The target was an ATP cone domain-containing protein from an unclassified Clostridium.

Target sequence: MEVVNKNNKVVPFDEEKVRHSILSAAMDADFSLTTGDLDALVTDVKNVLDVTTDDCRAAEREELIKSVCKVLSLNGFSKVKHAYKHRHH

Starting antibody Fv, numbered sequentially along each chain: VH: QVQLVQSGGEVKKPGASVKVSCKASGYTSTFGKISWVRQAPGQGLEWMGWIGPDGGSTKYAQKVQGRVSMTIDTHTSTANMELRSLRSDDTAVYYCAKYPRFGISLSGPANEDVWGQGTTVTVSS VL: DVVMTQSPLSLPVTLGQPASISCRSSQSLLDSFGDTLLSWFQQRPGQSPRRLIYKVSNRYSGVPDRFSGSGSGTDFTLKISRVEAEDVGVYYCMQDLQPPYTFGGGTKVEIK

Predicted starting complex, target first:
Amino acid sequence: MEVVNKNNKVVPFDEEKVRHSILSAAMDADFSLTTGDLDALVTDVKNVLDVTTDDCRAAEREELIKSVCKVLSLNGFSKVKHAYKHRHH
Amino acid sequence: QVQLVQSGGEVKKPGASVKVSCKASGYTSTFGKISWVRQAPGQGLEWMGWIGPDGGSTKYAQKVQGRVSMTIDTHTSTANMELRSLRSDDTAVYYCAKYPRFGISLSGPANEDVWGQGTTVTVSS
Amino acid sequence: DVVMTQSPLSLPVTLGQPASISCRSSQSLLDSFGDTLLSWFQQRPGQSPRRLIYKVSNRYSGVPDRFSGSGSGTDFTLKISRVEAEDVGVYYCMQDLQPPYTFGGGTKVEIK
């Protein structure tokens, strides 16, 4: 799977970058996520993106951000989602 | 193993309030909503609502909307459910539960539900 | 609200015989990811409920394979291929599609 980054370049989906962005948002929200929680959230983001792109095109940056927000909302992480949105507009 | 330990049973008069606590102990690495479910004597299970693990969102069943407040202290891993303006038909065993995730993971949930032992609330005049 | 209707309400079963419990939802339980969000719970006498089956037919680890779930659309079935003494209790279906999350009325399984 590929995504379009901030510089409009097509790059591979970077699980570690997504993991760190979610972790940073959780820290901003004063909430501790475990490694297991992060792994599950990143897996959910990948699954949402696979459905969104039908696994046949690169995901847009906005689609990645929306997918992270959707995953956080569905799992009840409203404060973490709010912090994530601030970090990514 | 994660355990949810609830506060003890209570006897209340109509019009009073009750607060039931639910403390996670043991392995605390779980996300997923914390749900409250009640069971009146001889009756089935009734979902009352949930609170998100970071305490930022709640959803209440319409039947108890306006009378219930759910909170979570993320530092102590303790969820609380307060039910106000009690009526005799609020007599029930109240359970807290951490539900697994659904609808997103293609491989299914990581763990089983974890349920508290239940708290009996009796409302009598 | 999604109404969950179970039958029968009471199910006396001879030890070692099969049991079958039906559940019907007032609407489809299919989500936008193609999963059907129907679960089965067991509540043994004096115990908290326990989820046995998720997404219609998936058993949790530690749930004996004599328990199986099936169904589609709005009609679902829990089967116990050979009832054991430990299977006594009340069984509930539940929808996880949308709040308020709703349970069926329960089916009491007991040994004749």

All structures and binding effects here are computed estimates, which only experiments could confirm.

The first mutant was heavy-chain Asp54His, in CDR-H2. Asp54 lay against target Phe31, Phe77 and Lys79 and hydrogen-bonded to the target backbone at Ser78, Lys79 and Val80. With histidine, the binder was predicted to bind far less avidly. No reliable pose emerged, probably because an imidazole ring could not replace a compact carboxylate accepting several backbone hydrogen bonds.

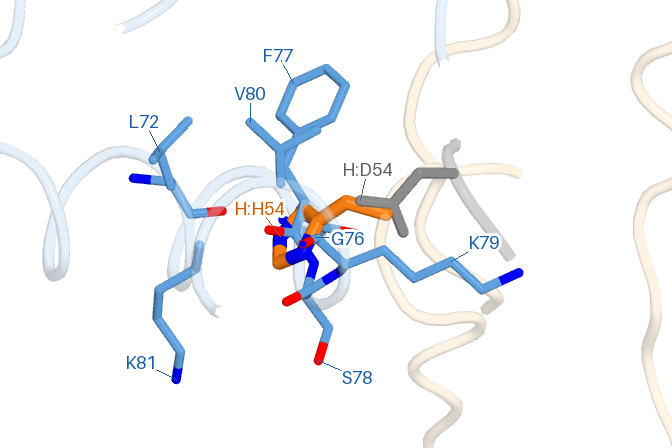
Heavy-chain Asp54His overlaid on the earlier pose near target Phe77 to Val80, with the old side chain gray, the new one orange and target residues blue. These views use one predicted model apiece and draw its polar contacts as dashes; the text counts only contacts that most of the models share.

Heavy-chain Pro53Ile changed the neighbouring residue, which rested on the target's Gly76–Phe77 loop. Under this mutation, the modelled interaction was disfavoured. The binder could not be placed with confidence, suggesting that proline's small, rigid ring helped shape CDR-H2.

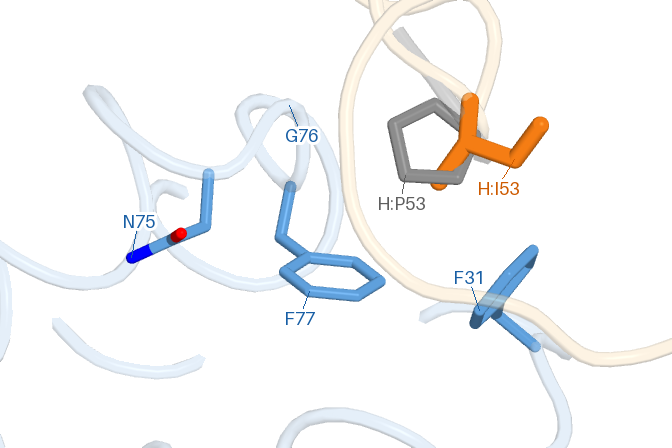
Heavy-chain Pro53Ile beside target Phe31, Gly76 and Phe77.

Next came heavy-chain Phe31Thr + Arg101Asn + Leu106Ile. In CDR-H1, Phe31 touched target Asp37, Ala40, Leu41, Asn75 and Phe77, and its backbone bonded to Asp37. In CDR-H3, Arg101 formed a salt bridge with target Asp44 and touched Asn75, while Leu106 had no lasting contact. The computed verdict was a probable wash. Thr31 kept target Asp37, Leu41 and Phe77, Asn101 met Leu74, and Ile106 stayed unengaged. New contacts, including a backbone bond from heavy-chain Thr30 to target Asp37, may have offset the losses.

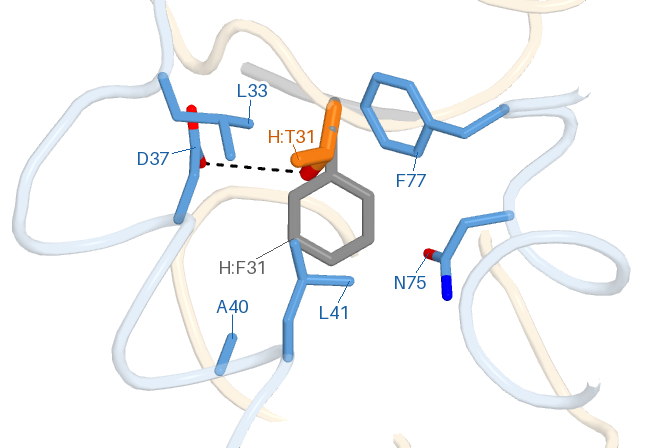
Heavy-chain Phe31Thr among target Asp37, Leu41 and Phe77.

Heavy-chain Phe31Arg + Tyr99Met + Ile104Tyr replaced the same phenylalanine and two CDR-H3 residues. Tyr99 made no steady contact, and Ile104 lay against target Asp44 and Leu74. With these mutations, the binder was expected to bind more avidly, and it became the working design. Arg31 kept the backbone bond to target Asp37 and took over the Asp44 salt bridge from Arg101. Tyr104 covered target Leu74, and Met99 made no lasting contact. Heavy-chain Gly32 gained a backbone bond with target Asn75, while Lys33 lost one to Leu74. Arginine plausibly suited this acidic helix face, but no mutation could be credited alone.

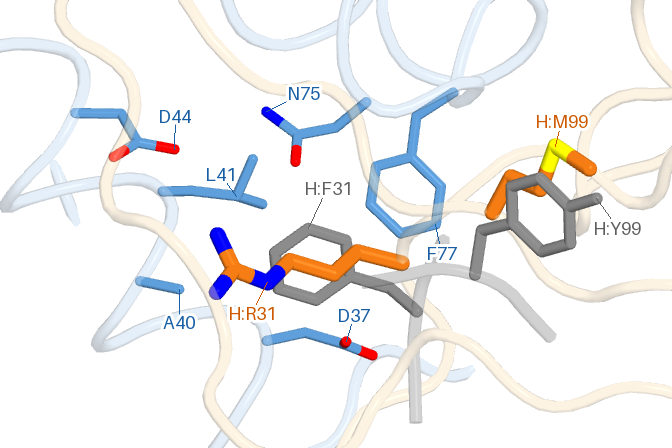
Heavy-chain Phe31Arg + Tyr99Met, with target Asp37, Asp44, Asn75 and Phe77.

Heavy-chain Lys33Ser + Ser105Thr was then combined with light-chain Phe33Ile. Lys33 touched target Gly76, Ser105 met Asn47 and Val48, and the light-chain phenylalanine, in CDR-L1, covered Val48, Val51 and Lys70. The predicted interaction was strongly disfavoured. No dependable pose remained to show why, though losing the aromatic cover over the valines may have contributed.

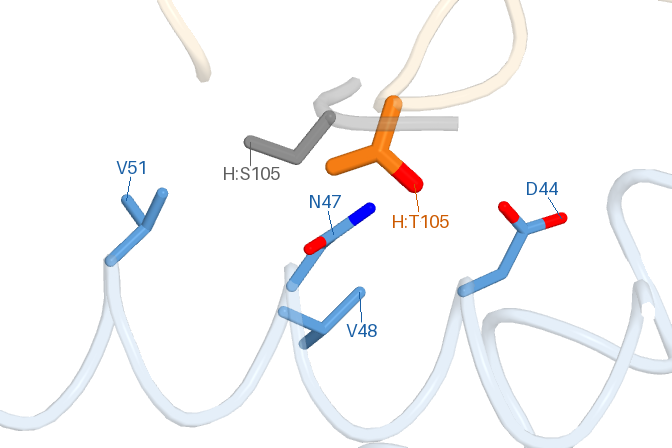
Heavy-chain Ser105Thr near target Asn47 and Val48.

Heavy-chain Lys33Ile + Tyr104Ile came with light-chain Tyr60Asp. The first two sites touched target Gly76 and Leu74 respectively, while Tyr60, in CDR-L2, had no regular partner. The calculation indicated a probable impairment. Ile33 only grazed the target, Ile104 shifted to target Val48, and Asp60 stayed unengaged. Heavy-chain Ser105 and Leu106 lost packing against the target's Asp44–Val48 stretch, so CDR-H3 may have been seated less well.

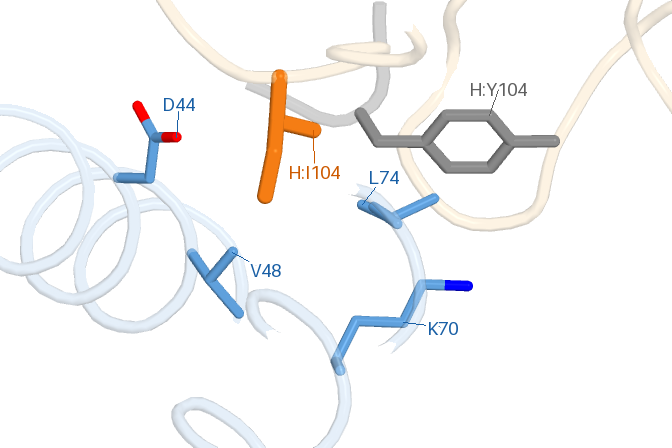
Heavy-chain Tyr104Ile near target Val48 and Leu74.

Heavy-chain Ser57Pro altered a CDR-H2 residue that hydrogen-bonded to target Ser78. With proline, the binder was predicted to bind much less avidly. It adopted a different pose, with Pro57 making no steady contact. Proline lacks the hydroxyl and restricts the backbone, and either could have unsettled the loop.

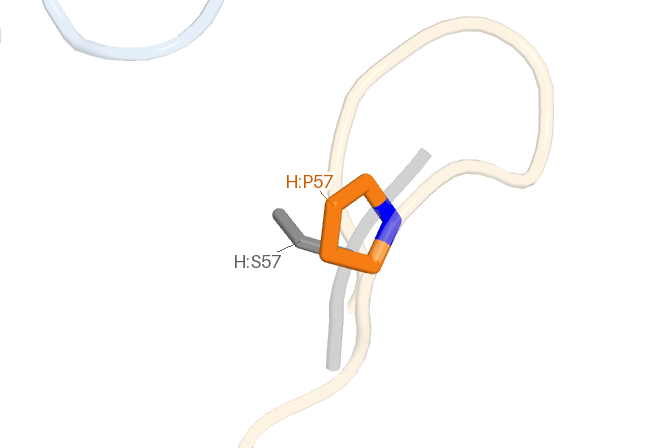
Heavy-chain Ser57Pro, with the earlier binder overlaid on the mutant's pose and no target residue near enough to draw.

Heavy-chain Asp54Ser put a smaller polar residue in place of the aspartate bonded to the target's Ser78–Val80 backbone. Under this mutation, the computed interaction was heavily disfavoured. There was no credible pose. A short, neutral hydroxyl apparently could not reproduce the carboxylate's network.

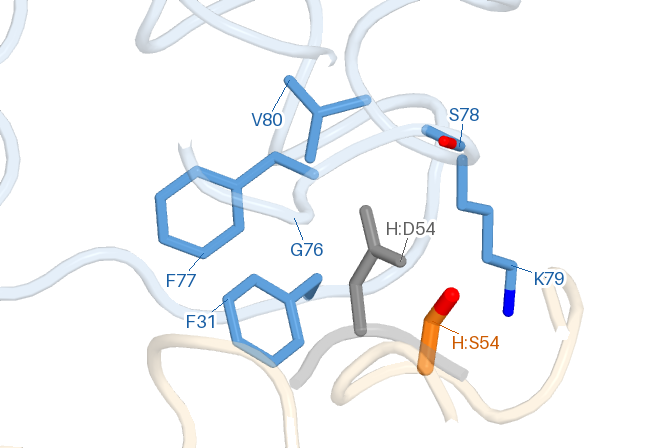
Heavy-chain Asp54Ser overlaid on the earlier pose near target Ser78, Lys79 and Val80.

Heavy-chain Ser29His + Arg31Ile was paired with light-chain Phe33Trp. Ser29 hydrogen-bonded to target Asp37, Arg31 paired with Asp44, and Phe33 covered Val48, Val51 and Lys70. The prediction was a probable impairment. His29 merely touched target Gly36, Ile31 picked up Leu41 but could form no salt bridge, and Trp33 kept only Lys70. The bond between heavy-chain Gly32 and target Asn75 also vanished, so several losses likely added up.

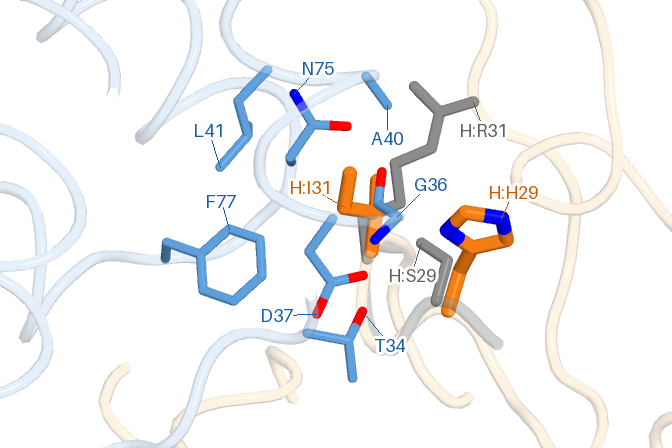
Heavy-chain Arg31Ile + Ser29His, with target Gly36, Asp37 and Leu41.

In heavy-chain Ser29Pro + Thr30Arg + Asp54Glu, the first two sites had bonded to target Asp37 and the third to the Ser78–Val80 backbone. This binder was expected to bind far less avidly. No trustworthy pose was found. Glutamate kept the charge but may have been too long, although removing both CDR-H1 hydroxyls could also explain the result.

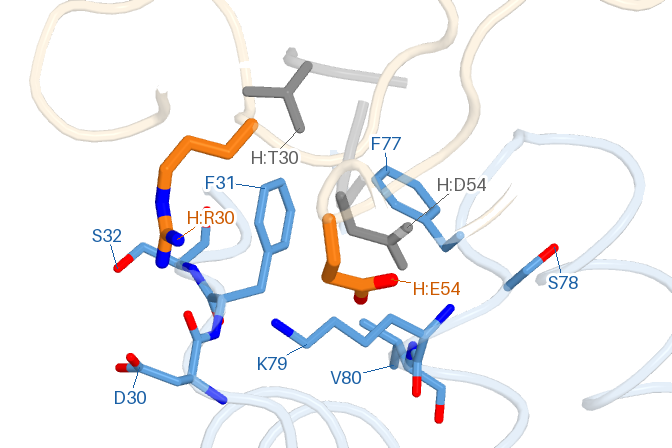
Heavy-chain Asp54Glu + Thr30Arg overlaid on the earlier pose near target Asp30, Phe31 and Lys79.

Heavy-chain Asp54Tyr placed an aromatic ring where aspartate had met target Phe31, Phe77 and the adjoining backbone. The modelled interaction was strongly disfavoured. The binder docked differently, leaving Tyr54 without a stable partner. This site seemed to need a small hydrogen-bond acceptor despite its aromatic neighbours.

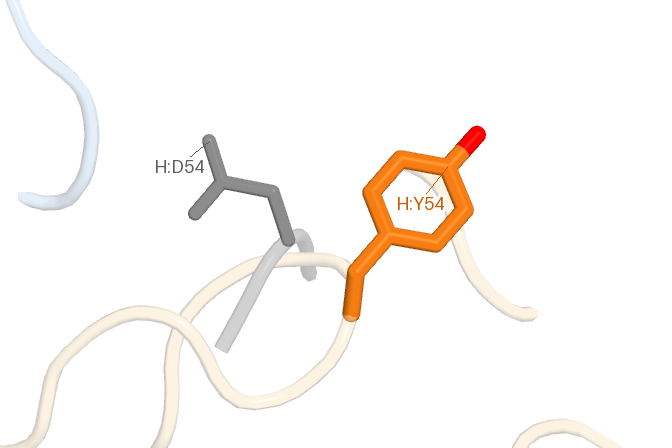
Heavy-chain Asp54Tyr, with the earlier binder overlaid on the mutant's pose and no target residue within drawing range.

Heavy-chain Lys33Asn shortened and neutralised the CDR-H1 side chain resting on target Gly76. The computed verdict was a probable large improvement, and this mutant became the working design. Asn33 only brushed Gly76, so its contacts did not explain the gain. Perhaps a short amide fitted the space better than a long, charged lysine.

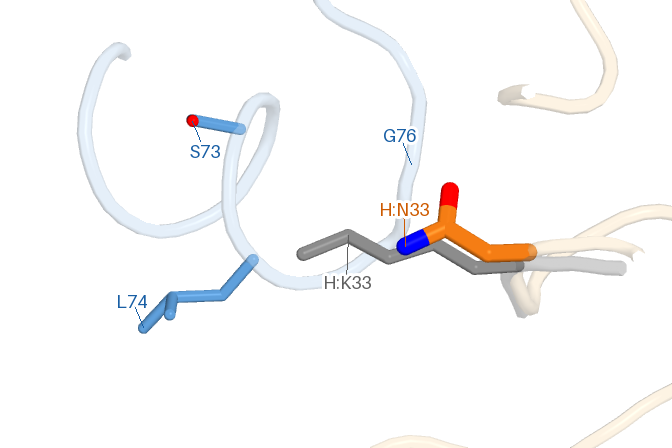
Heavy-chain Lys33Asn near target Leu74 and Gly76.

Heavy-chain Asn33Gln added one methylene to that residue, which had scarcely reached target Gly76. With glutamine, the binder was predicted to bind far less avidly. Gln33 gained a hydrogen bond to the target's Leu74 backbone, while heavy-chain Thr28 lost its bond to target Thr34. The extra length may have displaced CDR-H1, showing that a new hydrogen bond need not help.

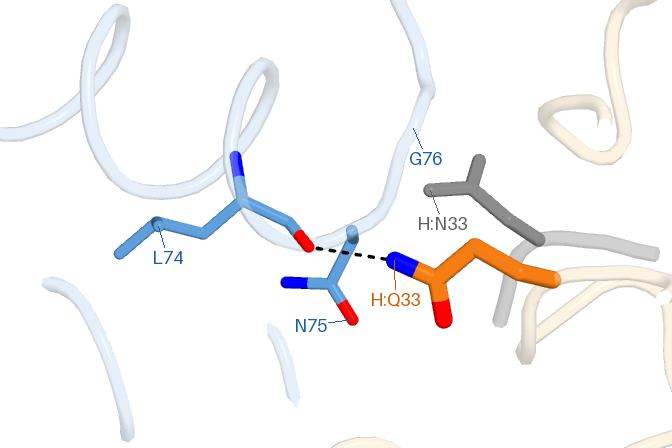
Heavy-chain Asn33Gln beside target Leu74, Asn75 and Gly76.

Heavy-chain Arg31Trp + Asp54Asn + Ser107Ala involved all three heavy-chain CDRs. Arg31 lay on target Ala40, Asn75 and Phe77, Asp54 held the Ser78–Val80 backbone, and Ser107 hydrogen-bonded to Asp44. The predicted interaction was sharply disfavoured. No convincing pose survived. Losing the carboxylate fitted the earlier results at position 54, but tryptophan's bulk or the missing hydroxyl could also have mattered.

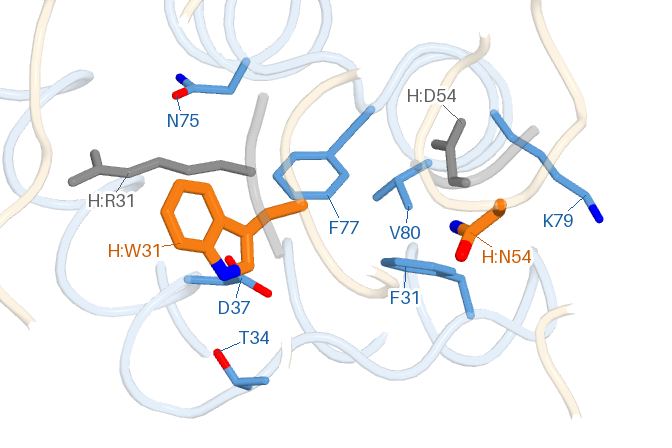
Heavy-chain Asp54Asn + Arg31Trp overlaid on the earlier pose near target Asp37, Phe77 and Lys79.

In heavy-chain Tyr27Lys + Gly32His + Ser105Pro, Tyr27 had no steady partner, Gly32 shared a backbone bond with target Asn75, and Ser105 touched Asn47 and Val48. The estimate was a probable large impairment. Neither Lys27 nor His32 engaged the target. Pro105 bonded through its backbone to target Asn47 and touched Val48 and Leu74, but heavy-chain Arg101 and Tyr104 stopped packing against Leu74. Both loops may have been distorted.

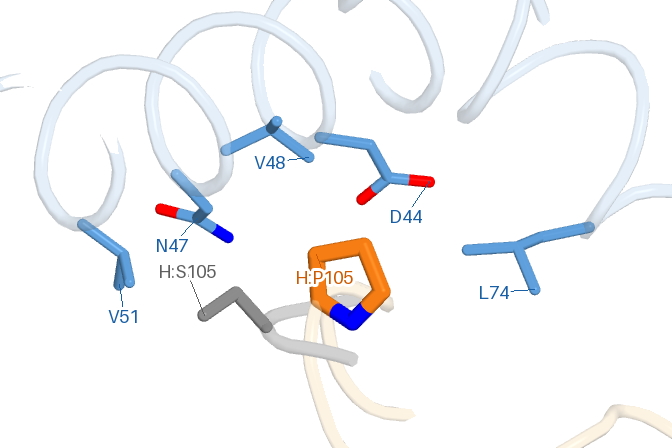
Heavy-chain Ser105Pro near target Asn47, Val48 and Leu74.

The best design carried heavy-chain Phe31Arg + Lys33Asn + Tyr99Met + Ile104Tyr. It had a confidently modelled interface and was predicted to bind far better than the start.

Final sequence: VH: QVQLVQSGGEVKKPGASVKVSCKASGYTSTRGNISWVRQAPGQGLEWMGWIGPDGGSTKYAQKVQGRVSMTIDTHTSTANMELRSLRSDDTAVYYCAKMPRFGYSLSGPANEDVWGQGTTVTVSS VL: DVVMTQSPLSLPVTLGQPASISCRSSQSLLDSFGDTLLSWFQQRPGQSPRRLIYKVSNRYSGVPDRFSGSGSGTDFTLKISRVEAEDVGVYYCMQDLQPPYTFGGGTKVEIK

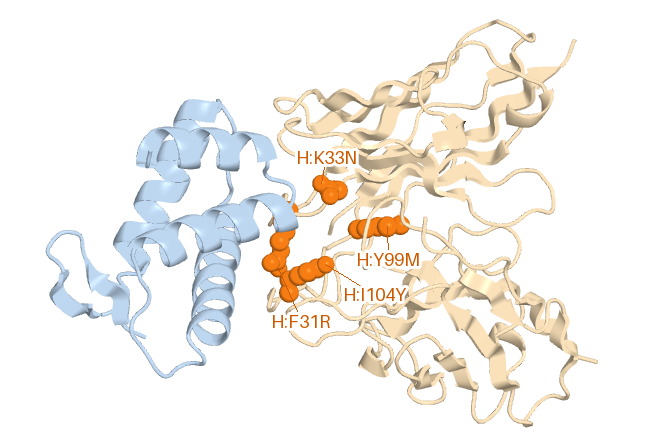
The final complex, with the target pale blue, the binder pale orange and the mutated side chains as orange spheres.

Most clearly, the predictions favoured aspartate at heavy-chain 54, bonded to the target's Ser78–Val80 backbone and flanked by Pro53 and Ser57. They also favoured asparagine at heavy-chain 33, beside target Gly76, over the longer lysine or glutamine.

Evidence elsewhere came from combined mutations and was less certain. The preferred design offered target Asp37 and Asp44 small hydroxyl residues at heavy-chain 29, 30 and 107, and kept Gly32 against target Asn75. Heavy-chain Arg31 lay on target Ala40, Asn75 and Phe77, although its salt bridge was absent from the final model. Heavy-chain Arg101, Tyr104 and Leu106 covered target Leu74, and light-chain Phe33 covered target Val48 and Val51. The predictions argued against replacing heavy-chain Asp54, moving prolines into or out of CDR-H2, and trading small loop residues for bulky ones.